# Substitutions in a nanobody designed against a Sesamum DUF4219 domain-containing protein

Target, DUF4219 domain-containing protein from Sesamum: MSSLAKQISVPIFSGQNYDYWAIKMKTYFQSHKLWEIVEEGVTLPEDSSTSSSAEKGKLENKKAKDSEALYYIQTAVADHIFSRISVATSAKEAWNILQKEYQGSAKVRIIKLQTLRSDFEK

Starting nanobody (the binder), numbered sequentially along its chain: EVQLVESGGGLVQPGGSLTLSCAASGSSLSSYHLAWYRQAPGKKRELVAGIFSNGSTLYADSVKGRFTISRDNAKNSVYLQMNSLRAEDTAVYYCAVFKRGEVLTEHWGQGTLVTVSS

Here is the predicted structure of the unmutated complex.
Amino acid sequence: MSSLAKQISVPIFSGQNYDYWAIKMKTYFQSHKLWEIVEEGVTLPEDSSTSSSAEKGKLENKKAKDSEALYYIQTAVADHIFSRISVATSAKEAWNILQKEYQGSAKVRIIKLQTLRSDFEK
Amino acid sequence: EVQLVESGGGLVQPGGSLTLSCAASGSSLSSYHLAWYRQAPGKKRELVAGIFSNGSTLYADSVKGRFTISRDNAKNSVYLQMNSLRAEDTAVYYCAVFKRGEVLTEHWGQGTLVTVSS
Repeated sequence: MSSLAKQISVPIFSGQNYDYWAIKMKTYFQSHKLWEIVEEGVTLPEDSSTSSSAEKGKLENKKAKDSEALYYIQTAVADHIFSRISVATSAKEAWNILQKEYQGSAKVRIIKLQTLRSDFEK
Repeated sequence: EVQLVESGGGLVQPGGSLTLSCAASGSSLSSYHLAWYRQAPGKKRELVAGIFSNGSTLYADSVKGRFTISRDNAKNSVYLQMNSLRAEDTAVYYCAVFKRGEVLTEHWGQGTLVTVSS
């Protein structure tokens, strides 16, 4: 029995068009109820040995969502971007690295290239 | 088109071991990221383990130290070694392949059932 391919409309992020990619990724995470864990992260209790079974169960569910979101972020980037976020141990951390490094970067990069080209031609 | 076939599921006692296999045809897996997911009755599908094209791995916290994901590009296959199995590991296990062209495309197998019961 053959598997059918499921096309996801999330582009692979290679360092260009961060805002477009981020919108698509956020939409995906929202539709899969993963955005909260990406935005807020997982908060570990200070002393987990005193947590109830219900509290431990809720924490494990958040950790499972975090692992899934982290894996998907790392999968949705090109290899050279992957090396920059491979140190991340949470989805929130990986997301924040990309946001800090690339948000607005296309516009800034275009302006910087125009400035450098002008200096070179002088 | 990638075609994925899982095998190795079955009934096993708590504390036992199983090795799941996922064989791919129609495309080489060497450049893809691969994963095992599982879905227990009444629950959403969740990541168990992922392995990247460069060999790096990521595990759900609930299986760390007990499960090992591996890939064999020559056999176009991905494996999940499951040790110290618990009743909570009972689920249908799915192989997933992530093709990374200009867009991310997911391919899923049909699943193999693992039942952990005495």

All structures and outcomes described here were predicted by computation, not measured experimentally.

## The helical face and the N-terminal segment of the target

The L34A/G50F mutant, built from the starting design, was predicted to be much the weaker binder and was discarded. Binder Leu34 had formed a backbone hydrogen bond to target Tyr71, which binder Gly50 only grazed. The mutant could not be placed reliably on the target. Glycine has no side chain, so there may have been no room for a phenyl ring, although shortening Leu34 could also have disturbed the fold.

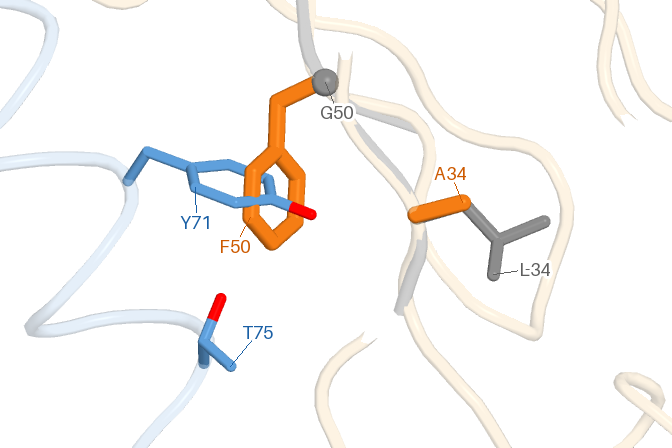
G50F and L34A on the earlier pose near target Tyr71 and Thr75, with old side chains gray, new ones orange and target residues blue. Dashes in these pictures mark polar contacts in a single prediction; some don't hold up in repeat predictions, and the text doesn't count them.

R100M/L104M was modeled next, and it appeared to impair binding severely. Binder Arg100 had formed a salt bridge with target Asp79 and a hydrogen bond to the target Val77 backbone, while binder Leu104 rested against target Ile12, Tyr72, Thr75 and Ala76. No dependable binding mode emerged. Methionine cannot reproduce arginine's polar interactions, a plausible cause that could not be separated from the change at 104.

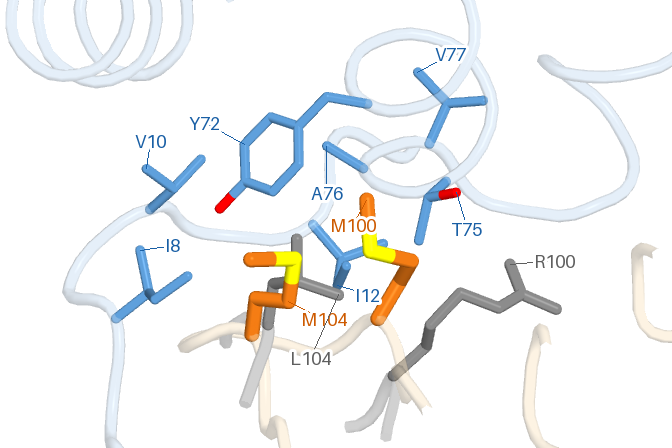
R100M and L104M on the earlier pose, with target Ile12, Tyr72, Thr75 and Val77.

The T105Y/E106V mutant probably bound about as strongly as the starting design, according to the prediction, and was not retained. Binder Tyr105 leaned on target Gln7. Binder Val106 kept the backbone hydrogen bond to target Lys6 and the contact with Ile8, and added packing against Lys6. Elsewhere, binder Tyr37 lost contact with target Glu68, which may have offset these gains.

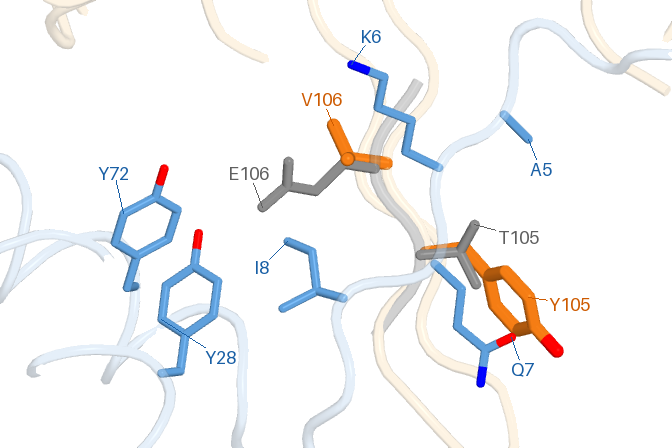
T105Y and E106V beside target Lys6, Gln7 and Ile8.

In predicted binding, the G50I/R100N mutant was greatly impaired, and its position on the target was uncertain. Asparagine is shorter than arginine and neutral, so it could not preserve the salt bridge to target Asp79. Isoleucine also introduced branched bulk near target Tyr71, and either substitution could have been responsible.

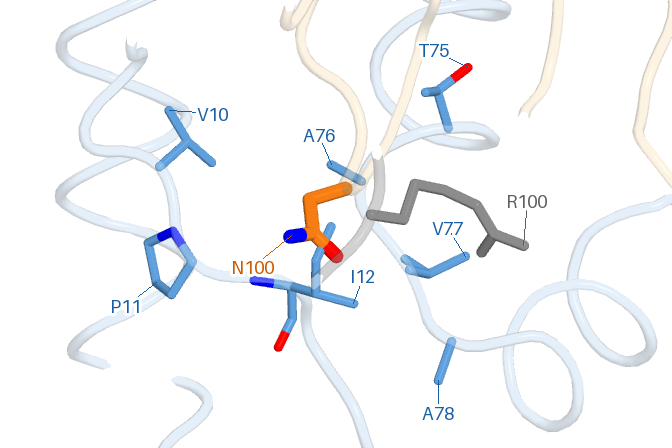
R100N on the earlier pose, with target Ile12, Thr75 and Val77.

With H33N/E106V applied, binding was predicted to be enhanced, and this mutant became the current lead. Binder Asn33 lay against target Thr75 as histidine had, and binder Val106 again added packing against target Lys6. Binder Ser56 and Val103 gained contacts with target Phe82 and Val10, respectively, while binder Tyr37 and Arg100 lost theirs with target Glu68 and Thr75. Valine suits an extended, paired backbone, but it had brought no net gain alongside T105Y, so the benefit may have depended on Asn33 or on the combination.

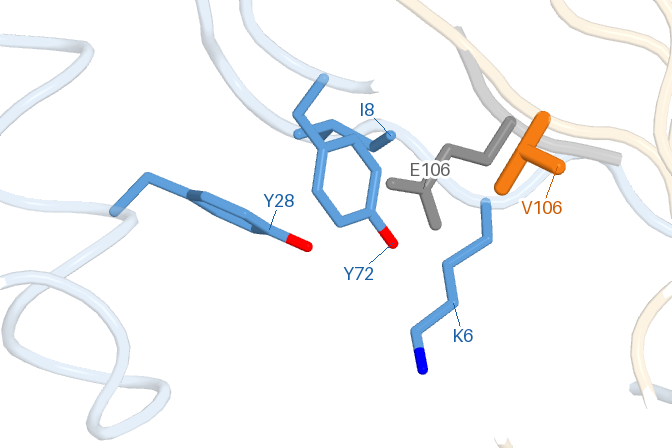
E106V with target Lys6, Ile8, Tyr28 and Tyr72.

## Around target Thr75, Asp79 and Phe82

The affinity of the F52W/R100L mutant was estimated to be far lower than that of the current lead. Binder Phe52 had fitted among target Tyr71, Gln74, Thr75 and Phe82, where the larger tryptophan may have been crowded. Leucine at binder position 100 also removed the charge facing target Asp79. Without a trustworthy model of the complex, both explanations remained tentative.

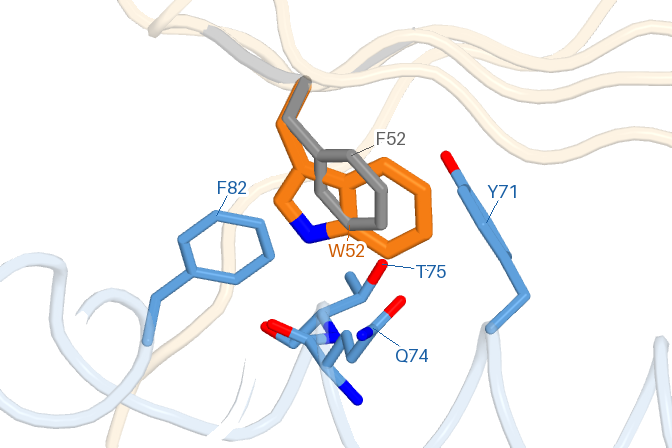
F52W on the earlier pose, among target Tyr71, Gln74, Thr75 and Phe82.

The L29I/S53T/S56A mutant, derived from the current lead, was computed to be the stronger binder and replaced it. Binder Ser53 had scarcely reached target Asp79, whereas Thr53 hydrogen-bonded to it, perhaps because the added methyl group oriented the hydroxyl. Binder Ala56 offered a nonpolar contact to target Phe82, and binder Leu104 gained packing against target Ala76. Binder position 29 had no persistent contact before or after. No substitution could be credited individually.

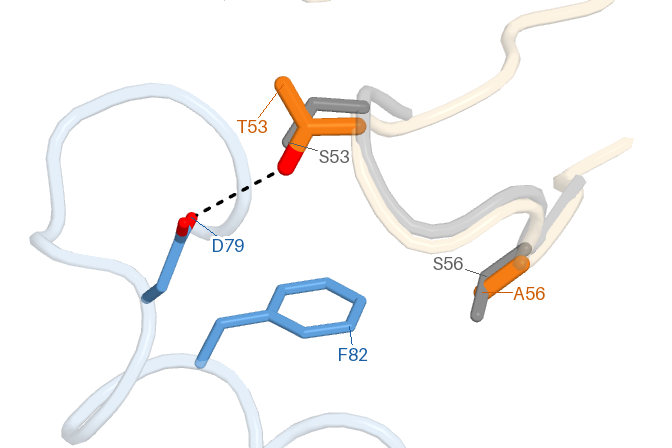
S53T and S56A beside target Asp79 and Phe82.

When N33Y/F98I was modeled, it appeared to weaken binding greatly. Binder Asn33 had by now been hydrogen-bonded to target Thr75, and binder Phe98 had spanned target Tyr71, Tyr72 and Thr75. The mutant had no well-defined placement. Enlarging one side chain while removing the aromatic ring from the other may have spoiled the fit around target Thr75.

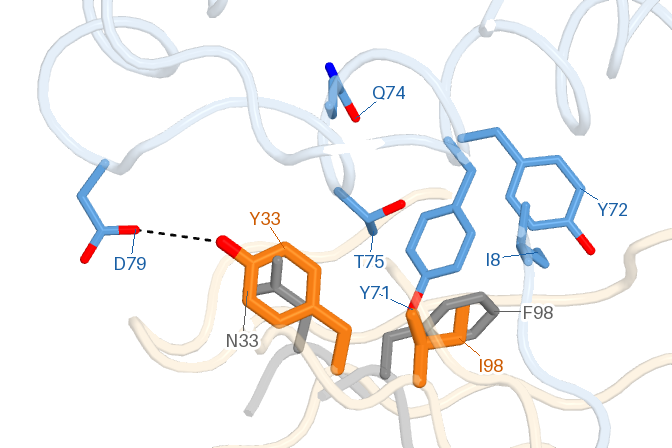
N33Y and F98I near target Tyr71, Tyr72 and Thr75.

The F98M/L104F mutant was expected to bind far less strongly. Binder Met98 reached the same target residues as phenylalanine had. Binder Phe104, however, retained only target Ala76, losing leucine's packing against Ile8, Ile12 and Thr75 and its backbone hydrogen bonds to Ile8 and Val10. Binder Asn33 and Phe52 also lost packing against target Thr75, although binder Arg100 gained it. The pattern suggested that the ring at 104 disrupted the backbone pairing of CDR3, without excluding a role for Met98.

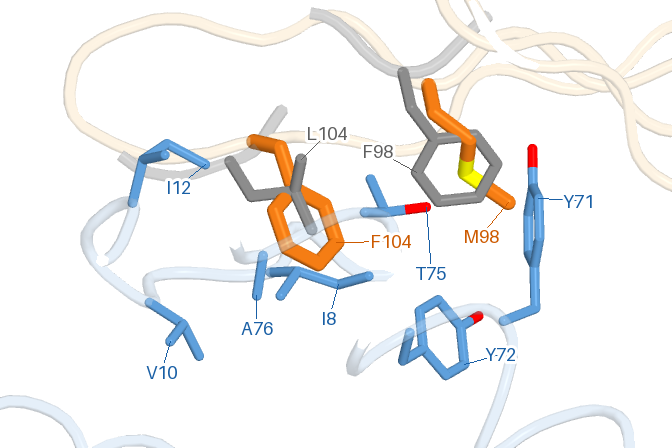
F98M and L104F with target Ile8, Val10, Ile12, Tyr72 and Ala76.

In terms of computed binding, the N33R/F52L/F98Y mutant was markedly impaired. Binder Arg33 gained a salt bridge to target Asp79 and hydrogen bonds to the nearby target backbone. However, binder Leu52 no longer reached target Gln74 or Thr75, binder Tyr98 lacked the contact with target Tyr72, and the salt bridge from binder Asp61 to target Lys63 disappeared. The new polar contacts apparently could not compensate for losses along the helix.

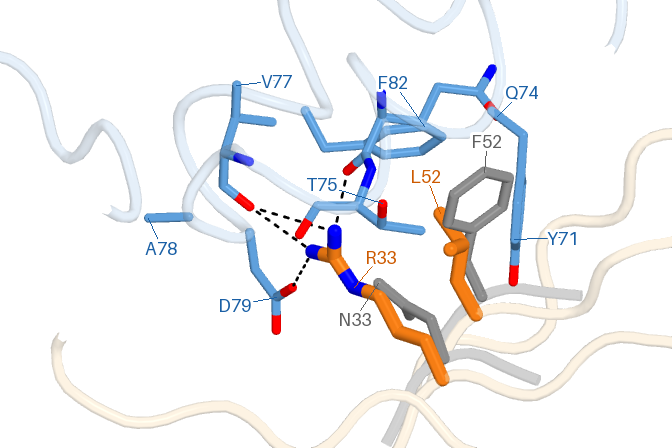
N33R and F52L with target Gln74, Thr75, Val77, Asp79 and Phe82.

## CDR3 along the target's N-terminal segment

With Y32D/V103F introduced, predicted binding was enhanced, and the mutant became the current lead. Binder Val103 had touched target Gln7 and Val10, and Phe103 extended this coverage to Ser9 and Pro11. A broad ring plausibly suited this stretch, since aromatic faces pack well against proline. Binder position 32 made no lasting target contact in either form, but an indirect contribution remained possible.

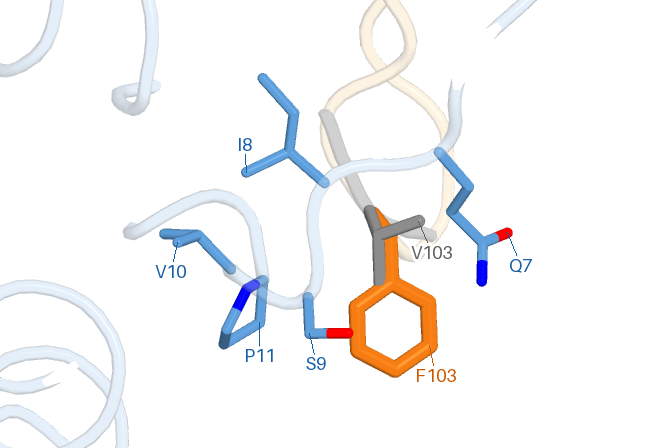
V103F alongside target Gln7, Ser9, Val10 and Pro11.

The A56S/F103Y mutant's affinity was estimated to be close to that of the current lead, which was kept. Binder Ser56 only brushed target Phe82, and binder Tyr103 retained target Ser9, Val10 and Pro11 but lost Gln7. Binder Glu102 gained a backbone hydrogen bond with target Ile12. Either aromatic ring therefore seemed acceptable at 103.

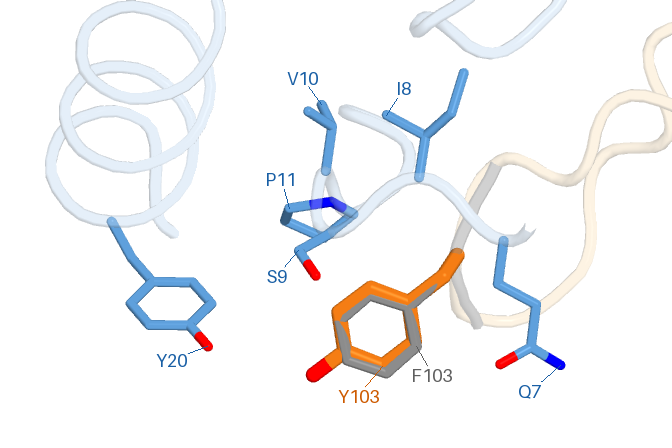
F103Y alongside target Gln7, Ser9, Val10 and Pro11.

The F103V/V106P mutant, made from the current lead, was predicted to be the weaker binder. The nanobody shifted on the target, bringing binder Val103 against target Ile12 and Ala76, while binder Pro106 made no stable contact. Hydrogen bonds from binder Asn33 and Thr53 to target Thr75 and Asp79 were also lost, despite some new contacts elsewhere. Proline lacks an amide hydrogen and constrains the backbone, which may have broken the pairing with target Lys6.

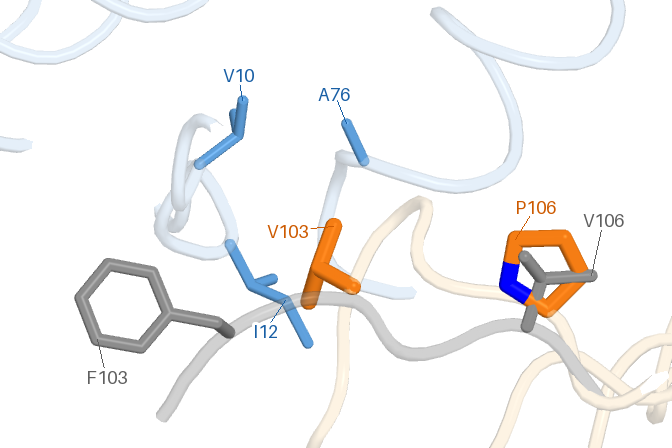
F103V and V106P with target Val10, Ile12 and Ala76, the old binder laid onto the new pose.

Modeling of T105L/V106F indicated a large loss of binding. Binder Leu105 packed against target Lys6 and Gln7, which threonine had hardly touched. Binder Phe106 kept the backbone hydrogen bond to target Lys6 and the contact with Ile8, and added packing against Lys6. These contacts did not explain the result.

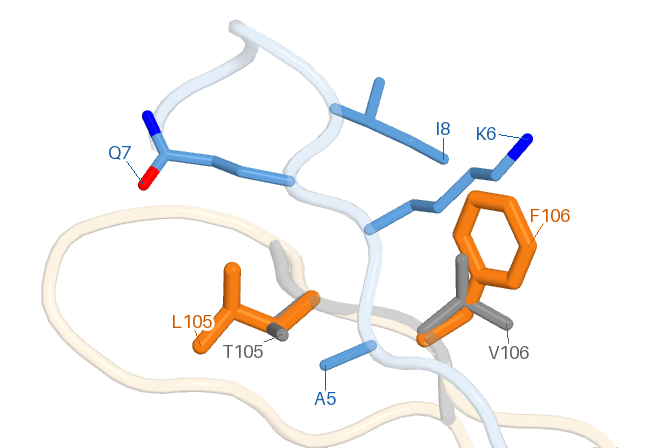
T105L and V106F beside target Ala5, Lys6, Gln7 and Ile8.

The G50D/V106N mutant probably bound much less strongly, according to the model, and no credible arrangement of the complex was found. Aspartate at binder position 50 may have buried an unpaired charge near target Tyr71. Asparagine at 106 put a polar amide where binder valine had met the hydrophobic target Ile8. The two effects could not be distinguished.

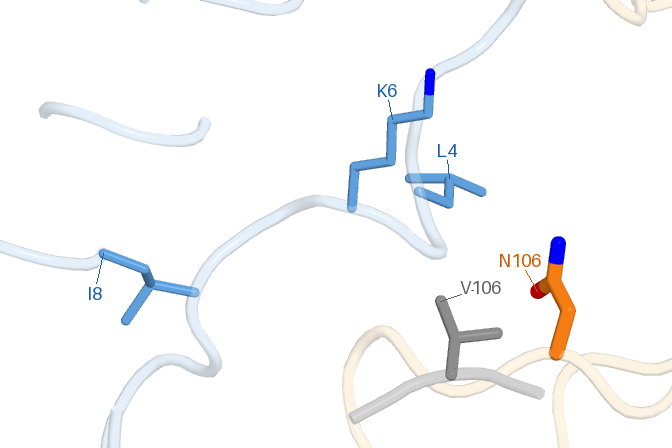
V106N near target Leu4, Lys6 and Ile8.

## Polar contacts with target Thr75 and Asp79

Predicted binding of the N33D/N54S/R100Y mutant was severely impaired, and its orientation was unresolved. Binder Asn54 had only skimmed target Phe82, whereas binder Asn33 and Arg100 had made polar contacts with target Thr75, Val77 and Asp79. Removing a positive charge while adding a negative one may have made this surface unfavorable to the acidic target Asp79.

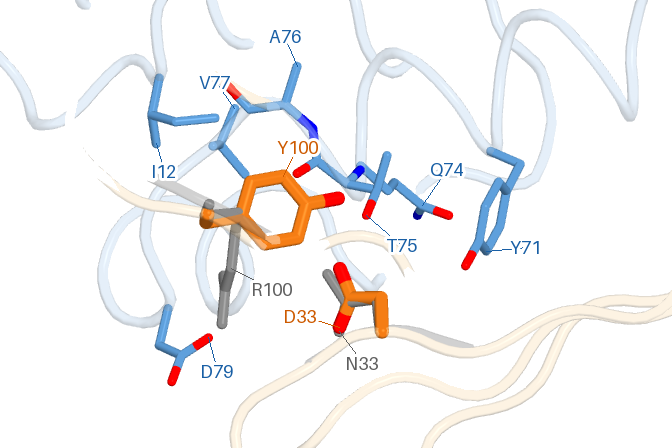
N33D and R100Y on the earlier pose, with target Thr75, Val77 and Asp79.

With N33S/T53V/Y59F applied, binding was expected to be reduced, and the current lead stood. Binder Ser33 still touched target Thr75 but lacked asparagine's hydrogen bond. Binder Val53, shaped like threonine but without its hydroxyl, lost the hydrogen bond to target Asp79. Binder position 59 remained in marginal contact with target Ser67. The missing hydrogen bonds were the likeliest cause, apparently outweighing a new contact between binder Phe98 and target Ile8.

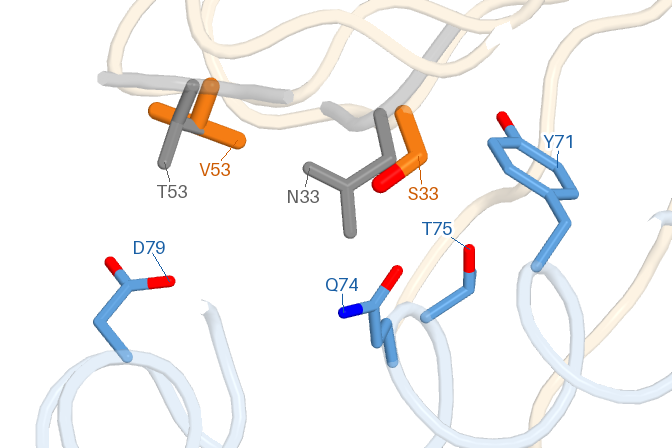
N33S and T53V near target Thr75 and Asp79.

## The whole interface

The best design carried L29I/Y32D/H33N/S53T/S56A/V103F/E106V. It was predicted to bind far more strongly than the starting nanobody, with a confidently modeled interface.

Final sequence: EVQLVESGGGLVQPGGSLTLSCAASGSSISSDNLAWYRQAPGKKRELVAGIFTNGATLYADSVKGRFTISRDNAKNSVYLQMNSLRAEDTAVYYCAVFKRGEFLTVHWGQGTLVTVSS

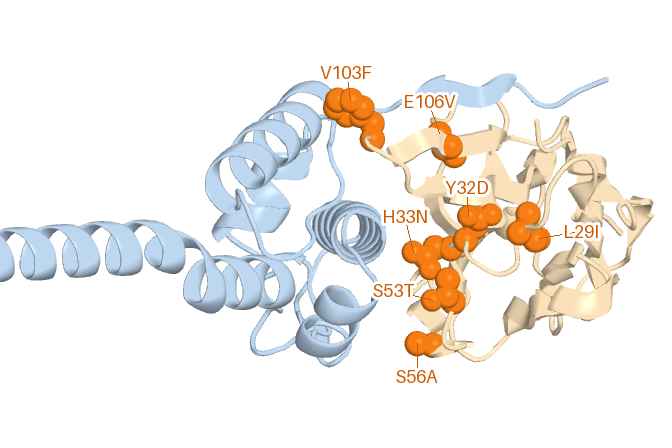
The final complex, with the target pale blue, the binder pale orange and side chains that differ from the start as orange spheres.

On the target's helical face, the predictions favored nonpolar packing around Tyr71 by binder Ala35, Leu47, Phe52, Leu58 and Phe98, with the small binder Ala56 against target Phe82. Polar partners completed this surface: binder Asn33 for target Thr75, binder Thr53 and Arg100 for target Asp79, and binder Asp61 for target Lys63. Along the target's N-terminal segment, they favored a CDR3 paired backbone to backbone with target Lys6, Ile8 and Val10, carrying an aromatic ring at 103, leucine at 104 and a compact valine at 106.

The predictions disfavored every mutant that replaced binder Gly50, Phe52, Phe98, Arg100 or Leu104, as well as those with proline, phenylalanine or asparagine at 106. Because these substitutions always came with others, their individual costs remained inferences. Overall, the favored designs left position 50 without a side chain, kept a positive charge and a hydroxyl facing target Asp79, and broadened CDR3 packing without disturbing its backbone pairing.